Side-chain swaps in a minibinder against a DUF2959 family protein

One aspartate stands out on this target, a DUF2959 family protein from Verrucomicrobiota: three arginines of the starting binder form salt bridges with it at once. It sits on a helical surface, which the 66-residue minibinder covers with a proline-rich loop and its second and third helices. None of these binders has been made or tested, so every structure and binding effect is a prediction.

Target sequence: MKNTLLASLCVLALTGALPVRAQNSESLSIASDQADSMNKLDQLVGRAQKRLEYIMTNLNELTDGDDKNNSFDKFKDNLEDLQSIRDDIKDRVEKVRELQGRRIAAWTKEVSGMNDKEMRKLTNDQIDKAKADFDGLDKQMRDLGGDANDLTGLLLDLKKYFASSFSADSVNAAKERIEGAKKSAREMVSAADALRDTLYKNKKIVKGSATQ

Starting binder: MTIEEKIRDFFNQQGDSDNPALGGPPPSPEEAARQLKDRKEFFRSLSPADQEIFFRVRREERAARE

This is the structural model for those sequences.
């Protein structure tokens, strides 16, 4: 066993595979962290989508169900959970942005250590592409954040309305707003799917760099 | 064309010439804004039943990535 391990290490060292593949440049290390953070953000967005589906079910049961008090209790609980997930999403978005900034800064420093003018240009072009790739993701994160704020406002207003006046009459009076909130929630689930696509595309490119 | 085929075709056209279900290039900021707008308009054009098919198709495509 020890002789086999020594022979294996010698072969790997002579081929150069171990030193090159084990190299932990700062920018590649940060890229690995960024890809992991994008994965965590995707999972949080998926959880938010699922809570919105539960909220739409609760709203359906308010209008059509047998136990409206239970449906309203579930609506309140799911809305509270959604707000907690949104806070976690905000924190994760900032972490993804921070890692992008750190990755680009480390990469720029690594380029400044190159003597070959053409290699610096090629690497700077790669850095510029990495910035552009992230800008699209960042735009979607900002736009969906605004849309999520608007939806949350609608849902909170429904909660407040029912907290002050809960009856078959008040539910019927709010029916148009309930249908509007359900429609907005469905549109948010669809729009969040776009963010998950952009996260996937960014993660694949960032991860490909990190696994070299 | 079935509604499932329309949905898959919409997403194929949203990316570049490659298969966007397997992950085309990341969009620019202008492309990201346009993609979001176009998705909203497409989704709004679907009946509620077809919107459920939309969600199913997208879940299937996301699972295939993993």
């Amino acid at each position: 066993m020890k002789n086999t391990l020594l022979a294996s290490l010698c072969v790997l060292a002579l081929t150069g595979a171990l030193p090159v593949r084990a190299q932990n440049s700062e920018s590649l290390s940060i890229a690995s962290d960024q890809a992991d953070s994008m994965n965590k953000l995707d999972q949080l967005v998926g959880r938010a989508q699922k809570r919105l589906e539960y909220i739409m079910t609760n709203l359906n049961e308010l209008t059509d169900g047998d136990d409206k008090n239970n449906s309203f209790d579930k609506f309140k609980d799911n809305l509270e959970d959604l707000q907690s997930i949104r806070d976690d999403i905000k924190d994760r978005v900032e972490k993804v942005r921070e890692l992008q900034g750190r990755r680009i800064a480390a990469w720029t420093k690594e380029v400044s250590g190159m003597n070959d003018k053409e290699m610096r240009k090629l690497t700077n072009d790669q850095i510029d592409k990495a910035k552009a790739d992230f800008d699209g993701l960042d735009k979607q994160m900002r736009d969906l954040g605004g849309d999520a704020n608007d939806l949350t406002g609608l849902l909170l207003d429904l909660k407040k309305y029912f907290a002050s006046s809960f009856s078959a009459d008040s539910v019927n009076a709010a029916k148009e707003r309930i249908e509007g909130a359900k429609k907005s929630a469905r549109e948010m689930v669809s729009a969040a799917d776009a963010l998950r696509d952009t996260l996937y595309k960014n993660k694949k490119i960032v991860k490909g760099s990190a696994t070299q | 064309m079935t509604i499932e085929e329309k949905i898959r075709d919409f997403f194929n056209q949203q990316g570049d010439s490659d298969n966007p279900a397997l992950g085309g290039p990341p969009p620019s900021p202008e492309e990201a804004a346009r993609q979001l707008k176009d998705r909203k308009e497409f989704f709004r054009s679907l009946s509620p039943a077809d919107q459920e098919i939309f969600f199913r198709v997208r879940r299937e495509e996301r699972a295939a990535r993993e």

That aspartate is the target's D197. Each design makes one swap in the baseline, the best binder so far, and is compared with it. Swap positions always refer to the binder.

Design 1 swaps G to E at position 24, a loop residue that only grazes the target's K201. Is it true that predicted binding is unaffected?

Result: Yes, essentially unaffected. The glutamate also just brushes K201 and forms no salt bridge, so its charge seems to go unused. The baseline stays.

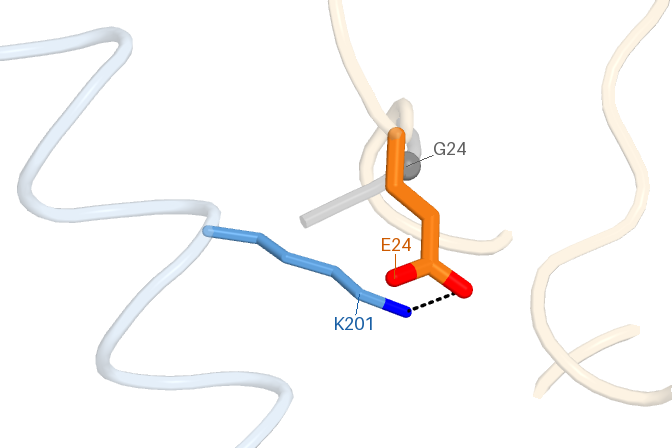
G to E at position 24 near the target's K201, with the old side chain gray, the new one orange and target residues blue. Here and below, any dashes link polar atoms that lie close in one sampled model; some don't hold up in repeat predictions, and the text doesn't count them.

Design 2 swaps R to K at position 58 in helix 3. The arginine rests against the target's D193 and forms salt bridges with D193 and D197. Does the binder now bind more or less avidly?

Result: More avidly, the prediction says, and this becomes the baseline. The lysine still rests on D193 but bridges only to D197. Elsewhere, the binder gains hydrogen bonds from the G15 backbone to the target's K201, and from Q35 and the A32 backbone to the target's Q140. Binder R39 loses its bridge to D193, and binder F54 its contact with the target's S190. The smaller charged group may let the whole binder settle better.

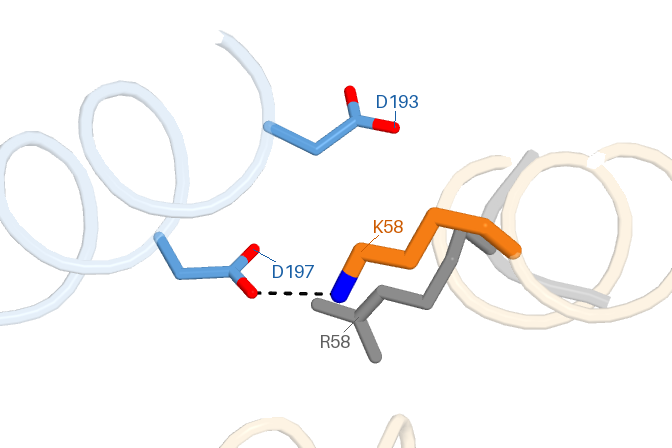
R to K at position 58, with the target's D193 and D197.

Design 3 swaps P to Q at position 26, where the loop lies against the target's D133, K201, N202 and I205. Will this let the binder engage the target more strongly?

Result: No, far less strongly in the model, and the swap is dropped. Glutamine keeps those contacts and even adds hydrogen bonds to N202 and the K201 backbone, while binder P29 comes off the target's G136. The contacts hardly explain so large a decline. Proline's ring restricts the backbone and may hold the loop in shape.

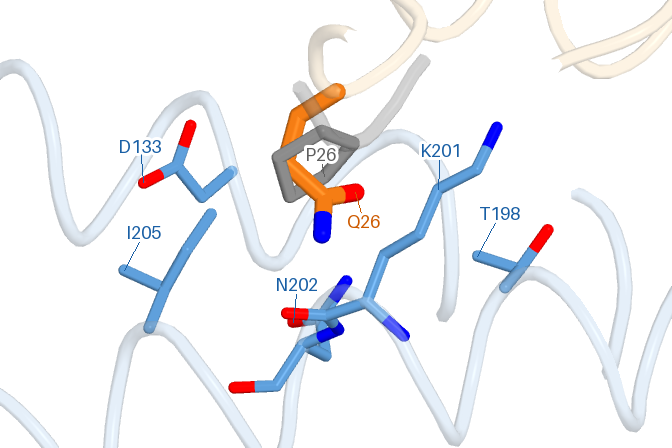
P to Q at position 26, with the target's D133, K201, N202 and I205.

Design 4 swaps R to Y at position 39 in helix 2. The arginine touches the target's S190 and A194 and forms a salt bridge with D197. True or false: predicted binding changes very little from the baseline.

Result: False; it improves, and Y39 joins K58 in the baseline. Tyrosine lies on A194 and hydrogen-bonds to D197, and binder F54 regains the target's S190. A ring probably covers the small alanine well, while the hydroxyl serves an aspartate that already has positive partners.

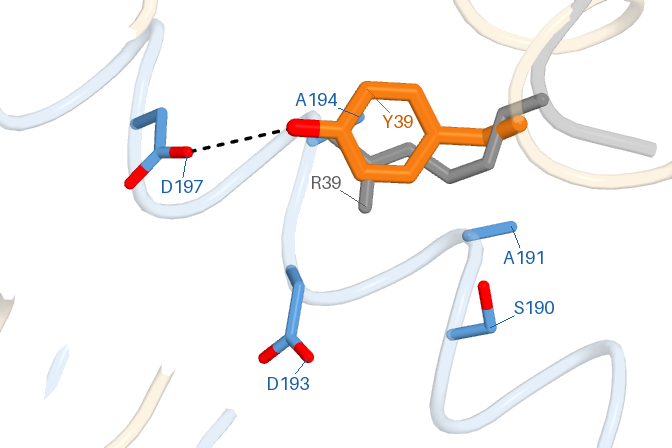
R to Y at position 39, with the target's S190, D193, A194 and D197.

Design 5 swaps P to L at position 27, a loop residue resting on the target's T198. What outcome for binding would you anticipate?

Result: A predicted decline, so the proline stays. Leucine leaves T198 and only skims the target's A132 and G136, and binder P26 loses the target's K201. The loop seems to be disturbed with nothing gained in return.

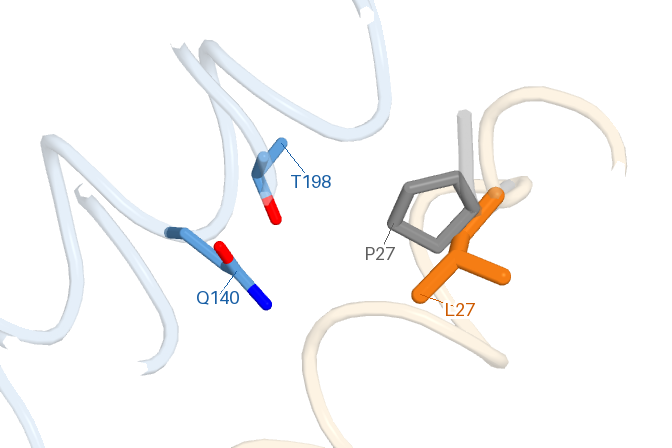
P to L at position 27, with the target's Q140 and T198.

Design 6 swaps A to G at position 32 in helix 2. The alanine touches the target's G136, K139 and Q140, and its backbone hydrogen-bonds to Q140. Is it true that binding is unaffected?

Result: Yes, as far as the prediction shows. The packing goes with the methyl group, but the backbone hydrogen bond survives, which suggests the methyl adds little. The baseline keeps A32.

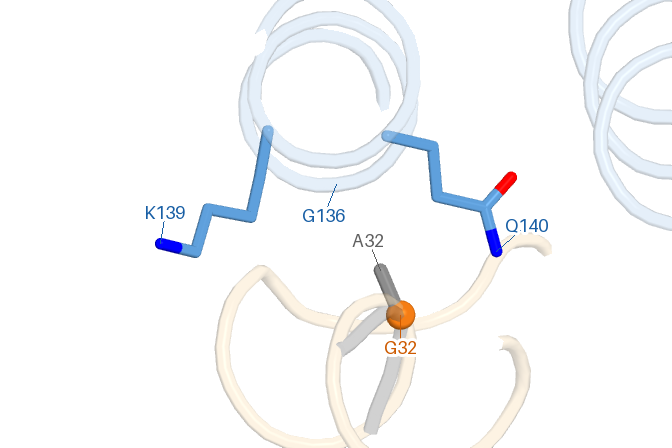
A to G at position 32, with the target's G136, K139 and Q140.

Design 7 swaps E to D at position 52 in helix 3, where the glutamate forms a salt bridge with the target's R186. Is the binder expected to bind more or less avidly?

Result: Apparently neither; modelled binding looks unchanged. Aspartate keeps the bridge, and the backbone of binder P48 gains a hydrogen bond to R186. That long, flexible arginine can presumably meet either acid. E52 remains.

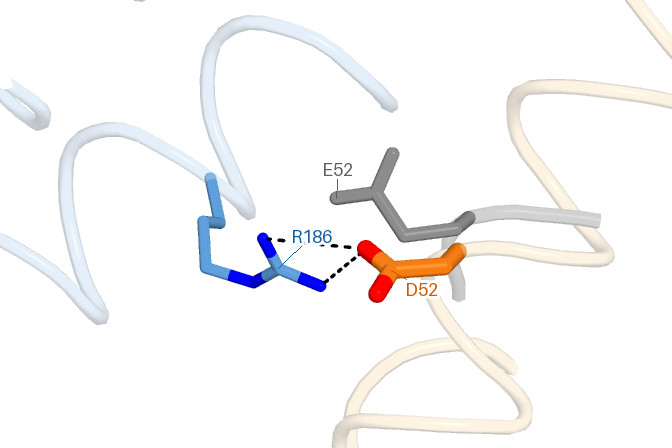
E to D at position 52, with the target's R186.

Design 8 swaps L to H at position 36 in helix 2. The leucine nestles against the target's Q140, L144 and A191. Will the binder engage more strongly?

Result: No, about as strongly by prediction, and L36 stays. Histidine contacts the target's D143 and L144 and hydrogen-bonds to D147, while binder Y39 picks up the target's S190 and D193. The ring seems large enough to cover L144, and its polar edge finds a partner.

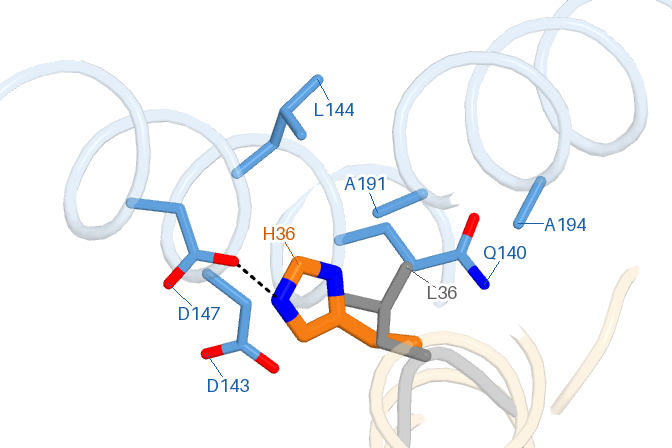
L to H at position 36, with the target's Q140, D143, L144, D147 and A191.

Design 9 swaps K to R at position 58, restoring the starting residue, now alongside Y39. The lysine rests on the target's D193 and bridges to D197. True or false: predicted binding changes very little.

Result: False; it deteriorates sharply, and K58 is kept. Arginine bridges to both aspartates again, while binder R65 loses the target's Y200. Those changes do not account for the size of the drop, though the bulkier group may fit poorly among its neighbours. In both comparisons, the residue with fewer salt bridges fares better.

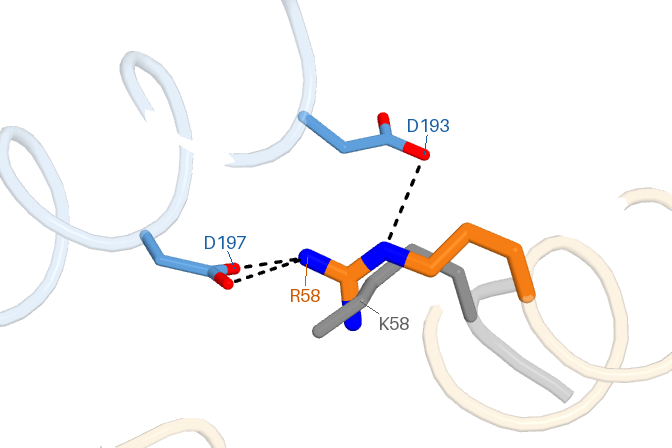
K to R at position 58, with the target's D193 and D197.

Design 10 swaps L to T at position 36, replacing the leucine that meets the target's Q140, L144 and A191. What would you expect for binding?

Result: A decline in the model, so the baseline stands. Threonine hydrogen-bonds to Q140 but reaches neither L144 nor A191. Binder Q35 and Y39 gain contacts with the target's T198 and D193 respectively, and binder A33 loses the target's K139. The short side chain probably leaves the nonpolar patch uncovered.

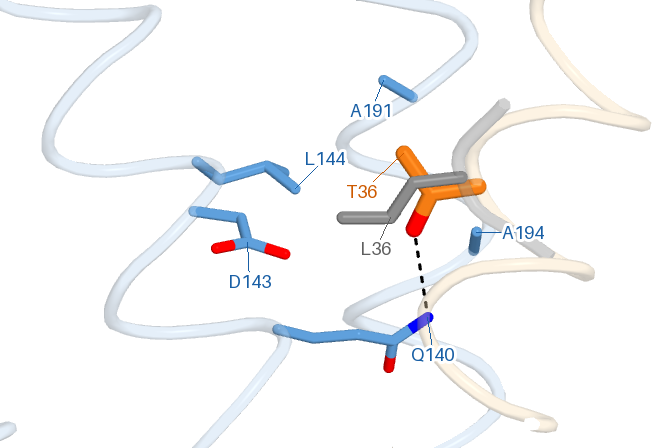
L to T at position 36, with the target's Q140, L144 and A191.

Design 11 swaps F to Y at position 55 in helix 3, where the ring lies on the target's V189 and S190. Is it true that binding is unaffected?

Result: Yes, the prediction is much the same. Tyrosine keeps V189 and trades the S190 contact for a hydrogen bond to the backbone of the target's R186, seemingly an even exchange. F55 stays.

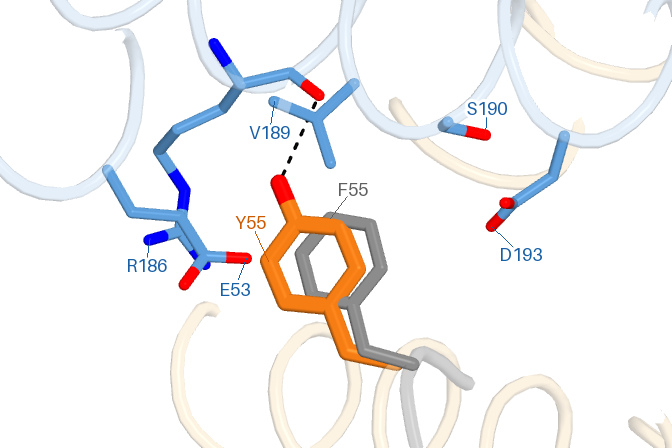
F to Y at position 55, with the target's R186, V189 and S190.

Design 12 swaps L to N at position 36, again replacing the contact with the target's Q140, L144 and A191. Does the binder bind more or less avidly?

Result: Much less avidly, according to the model, and the swap is dropped. Asparagine only brushes the target's D143, D147 and A191. The binder also loses the A32 backbone bond to Q140 and the A33 contact with the target's K139. Leucine and histidine both reach L144, whereas threonine and asparagine do not, so covering that residue is likely what counts.

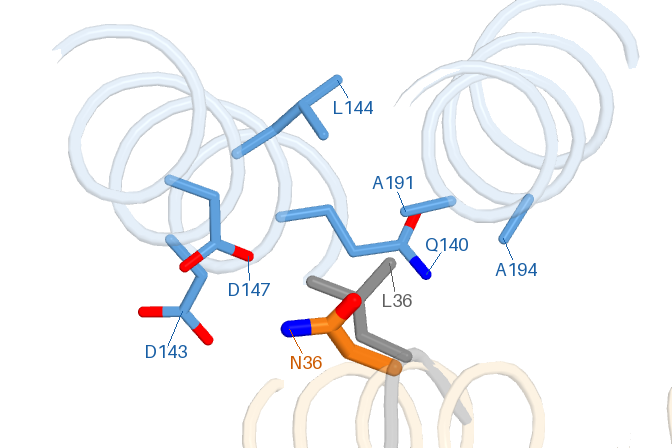
L to N at position 36, with the target's D143, L144, D147 and A191.

Design 13 swaps F to I at position 43 in helix 2. The ring sits against the target's R186, E187 and S190. Will the binder engage more strongly?

Result: No, predicted binding is about level, and F43 stays. Isoleucine keeps E187 and S190 but loses R186. Binder Y39 and K40 move in on S190 and E187 respectively, while binder P29 leaves the target's G136. A smaller hydrophobic residue seems adequate when its neighbours close in.

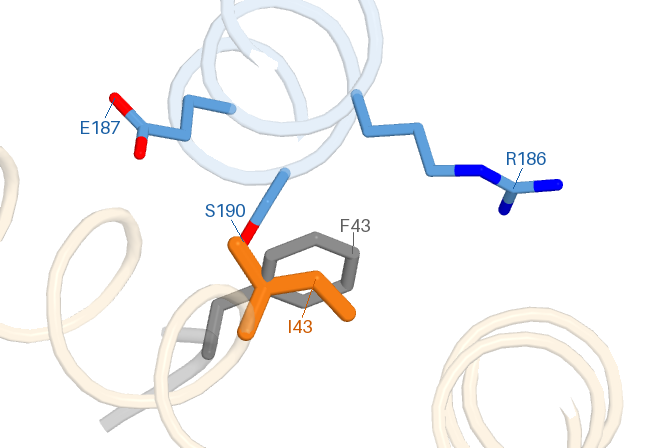
F to I at position 43, with the target's R186, E187 and S190.

Design 14 swaps D to H at position 16 in the loop. The aspartate bridges to the target's K201 but also touches the like-charged D197. True or false: predicted binding changes very little.

Result: True. Histidine still touches D197, and both the bridge and the repulsion disappear, perhaps cancelling out. D16 remains.

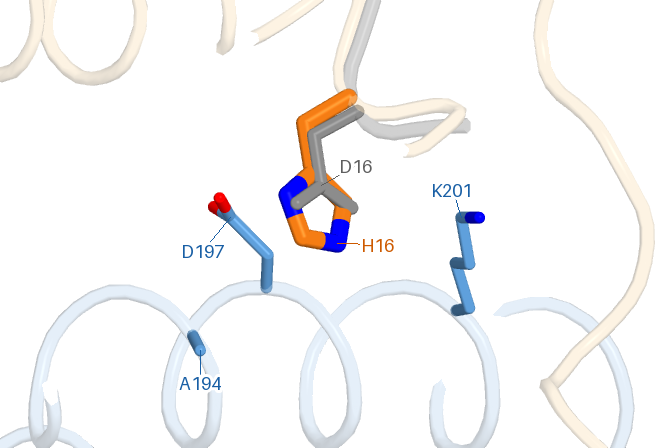
D to H at position 16, with the target's D197 and K201.

Design 15 swaps P to N at position 27, replacing the proline on the target's T198. What outcome would you anticipate?

Result: Essentially no predicted change, and P27 is retained. Asparagine only skims the target's A132 and D133, but binder P25 takes over from P26 against the target's D133, K201 and N202. Both asparagine and leucine give up T198, so that contact seems dispensable. The difference may be that here a proline still covers K201.

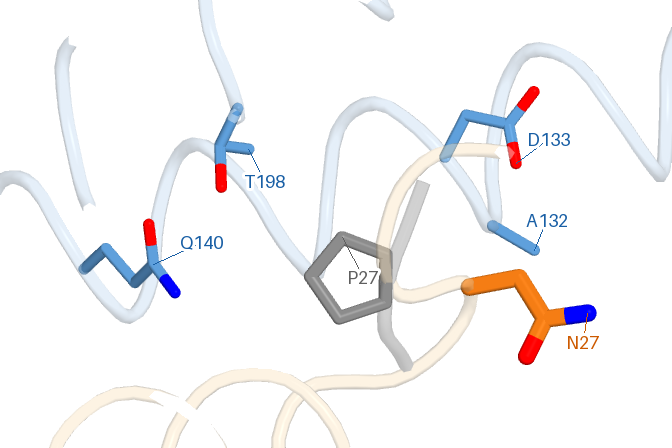
P to N at position 27, with the target's A132, D133 and T198.

Design 16 swaps R to N at position 62 in helix 3. The arginine bridges to the target's D193 and D197 while pressing against the like-charged R196. Is it true that binding is unaffected?

Result: Yes, essentially, in the model. Asparagine hydrogen-bonds to D193 and still touches R196. Binder Q14, Q35 and Y39 gain contacts, and binder A33 loses one. These gains and the relief from repulsion may offset the lost bridges. R62 stays.

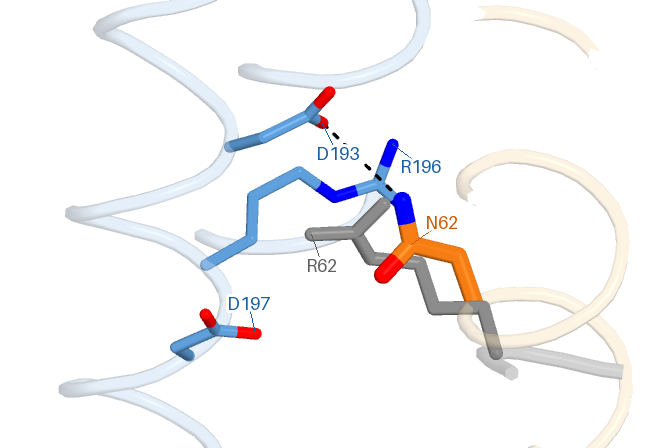
R to N at position 62, with the target's D193, R196 and D197.

Design 17 swaps R to L at position 44 in helix 2, where the arginine lies along the target's E187 and forms a salt bridge with it. Does the binder bind more or less avidly?

Result: Less avidly, the prediction indicates, so R44 is kept. Leucine touches the target's K183 and E187 but cannot pair with a charge. Binder E52 also loses its bridge to the target's R186, though binder Y39 gains the target's D193. This charged patch probably suits a charged partner better than a greasy one.

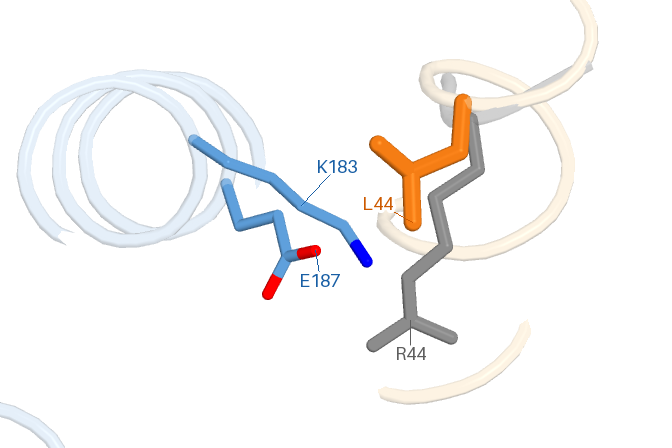
R to L at position 44, with the target's K183 and E187.

The best binder overall is design 4, which carries R to K at position 58 and R to Y at position 39. It is predicted to bind far better than the starting binder, and its interface is modelled with confidence.

Final binder: MTIEEKIRDFFNQQGDSDNPALGGPPPSPEEAARQLKDYKEFFRSLSPADQEIFFRVKREERAARE

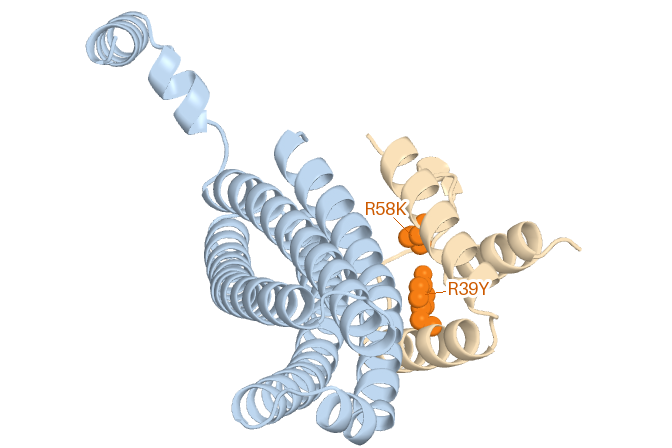
The whole final complex, with the target pale blue, the binder pale orange and the side chains that differ from the start as orange spheres.

Around the target's D193, A194 and D197, the predictions favor tyrosine at binder position 39 and lysine at 58, each over arginine. They favor proline at 26, against the target's K201, N202 and I205. Position 36 does best with a side chain that covers the target's L144, either leucine or histidine, and position 44 with arginine to pair with the target's E187.

Other binder positions look more forgiving: 43 accepts phenylalanine or isoleucine, 55 either phenylalanine or tyrosine, and 52 either acid. The swaps tried at 16, 24, 32 and 62 make little predicted difference, although each was tried only on its own.

The predictions argue most strongly against glutamine at 26, asparagine at 36 and arginine at 58, and also against threonine at 36 and leucine at 27 or 44. Overall, they favor a well-seated loop and a covered nonpolar patch over simply adding salt bridges or hydrogen bonds.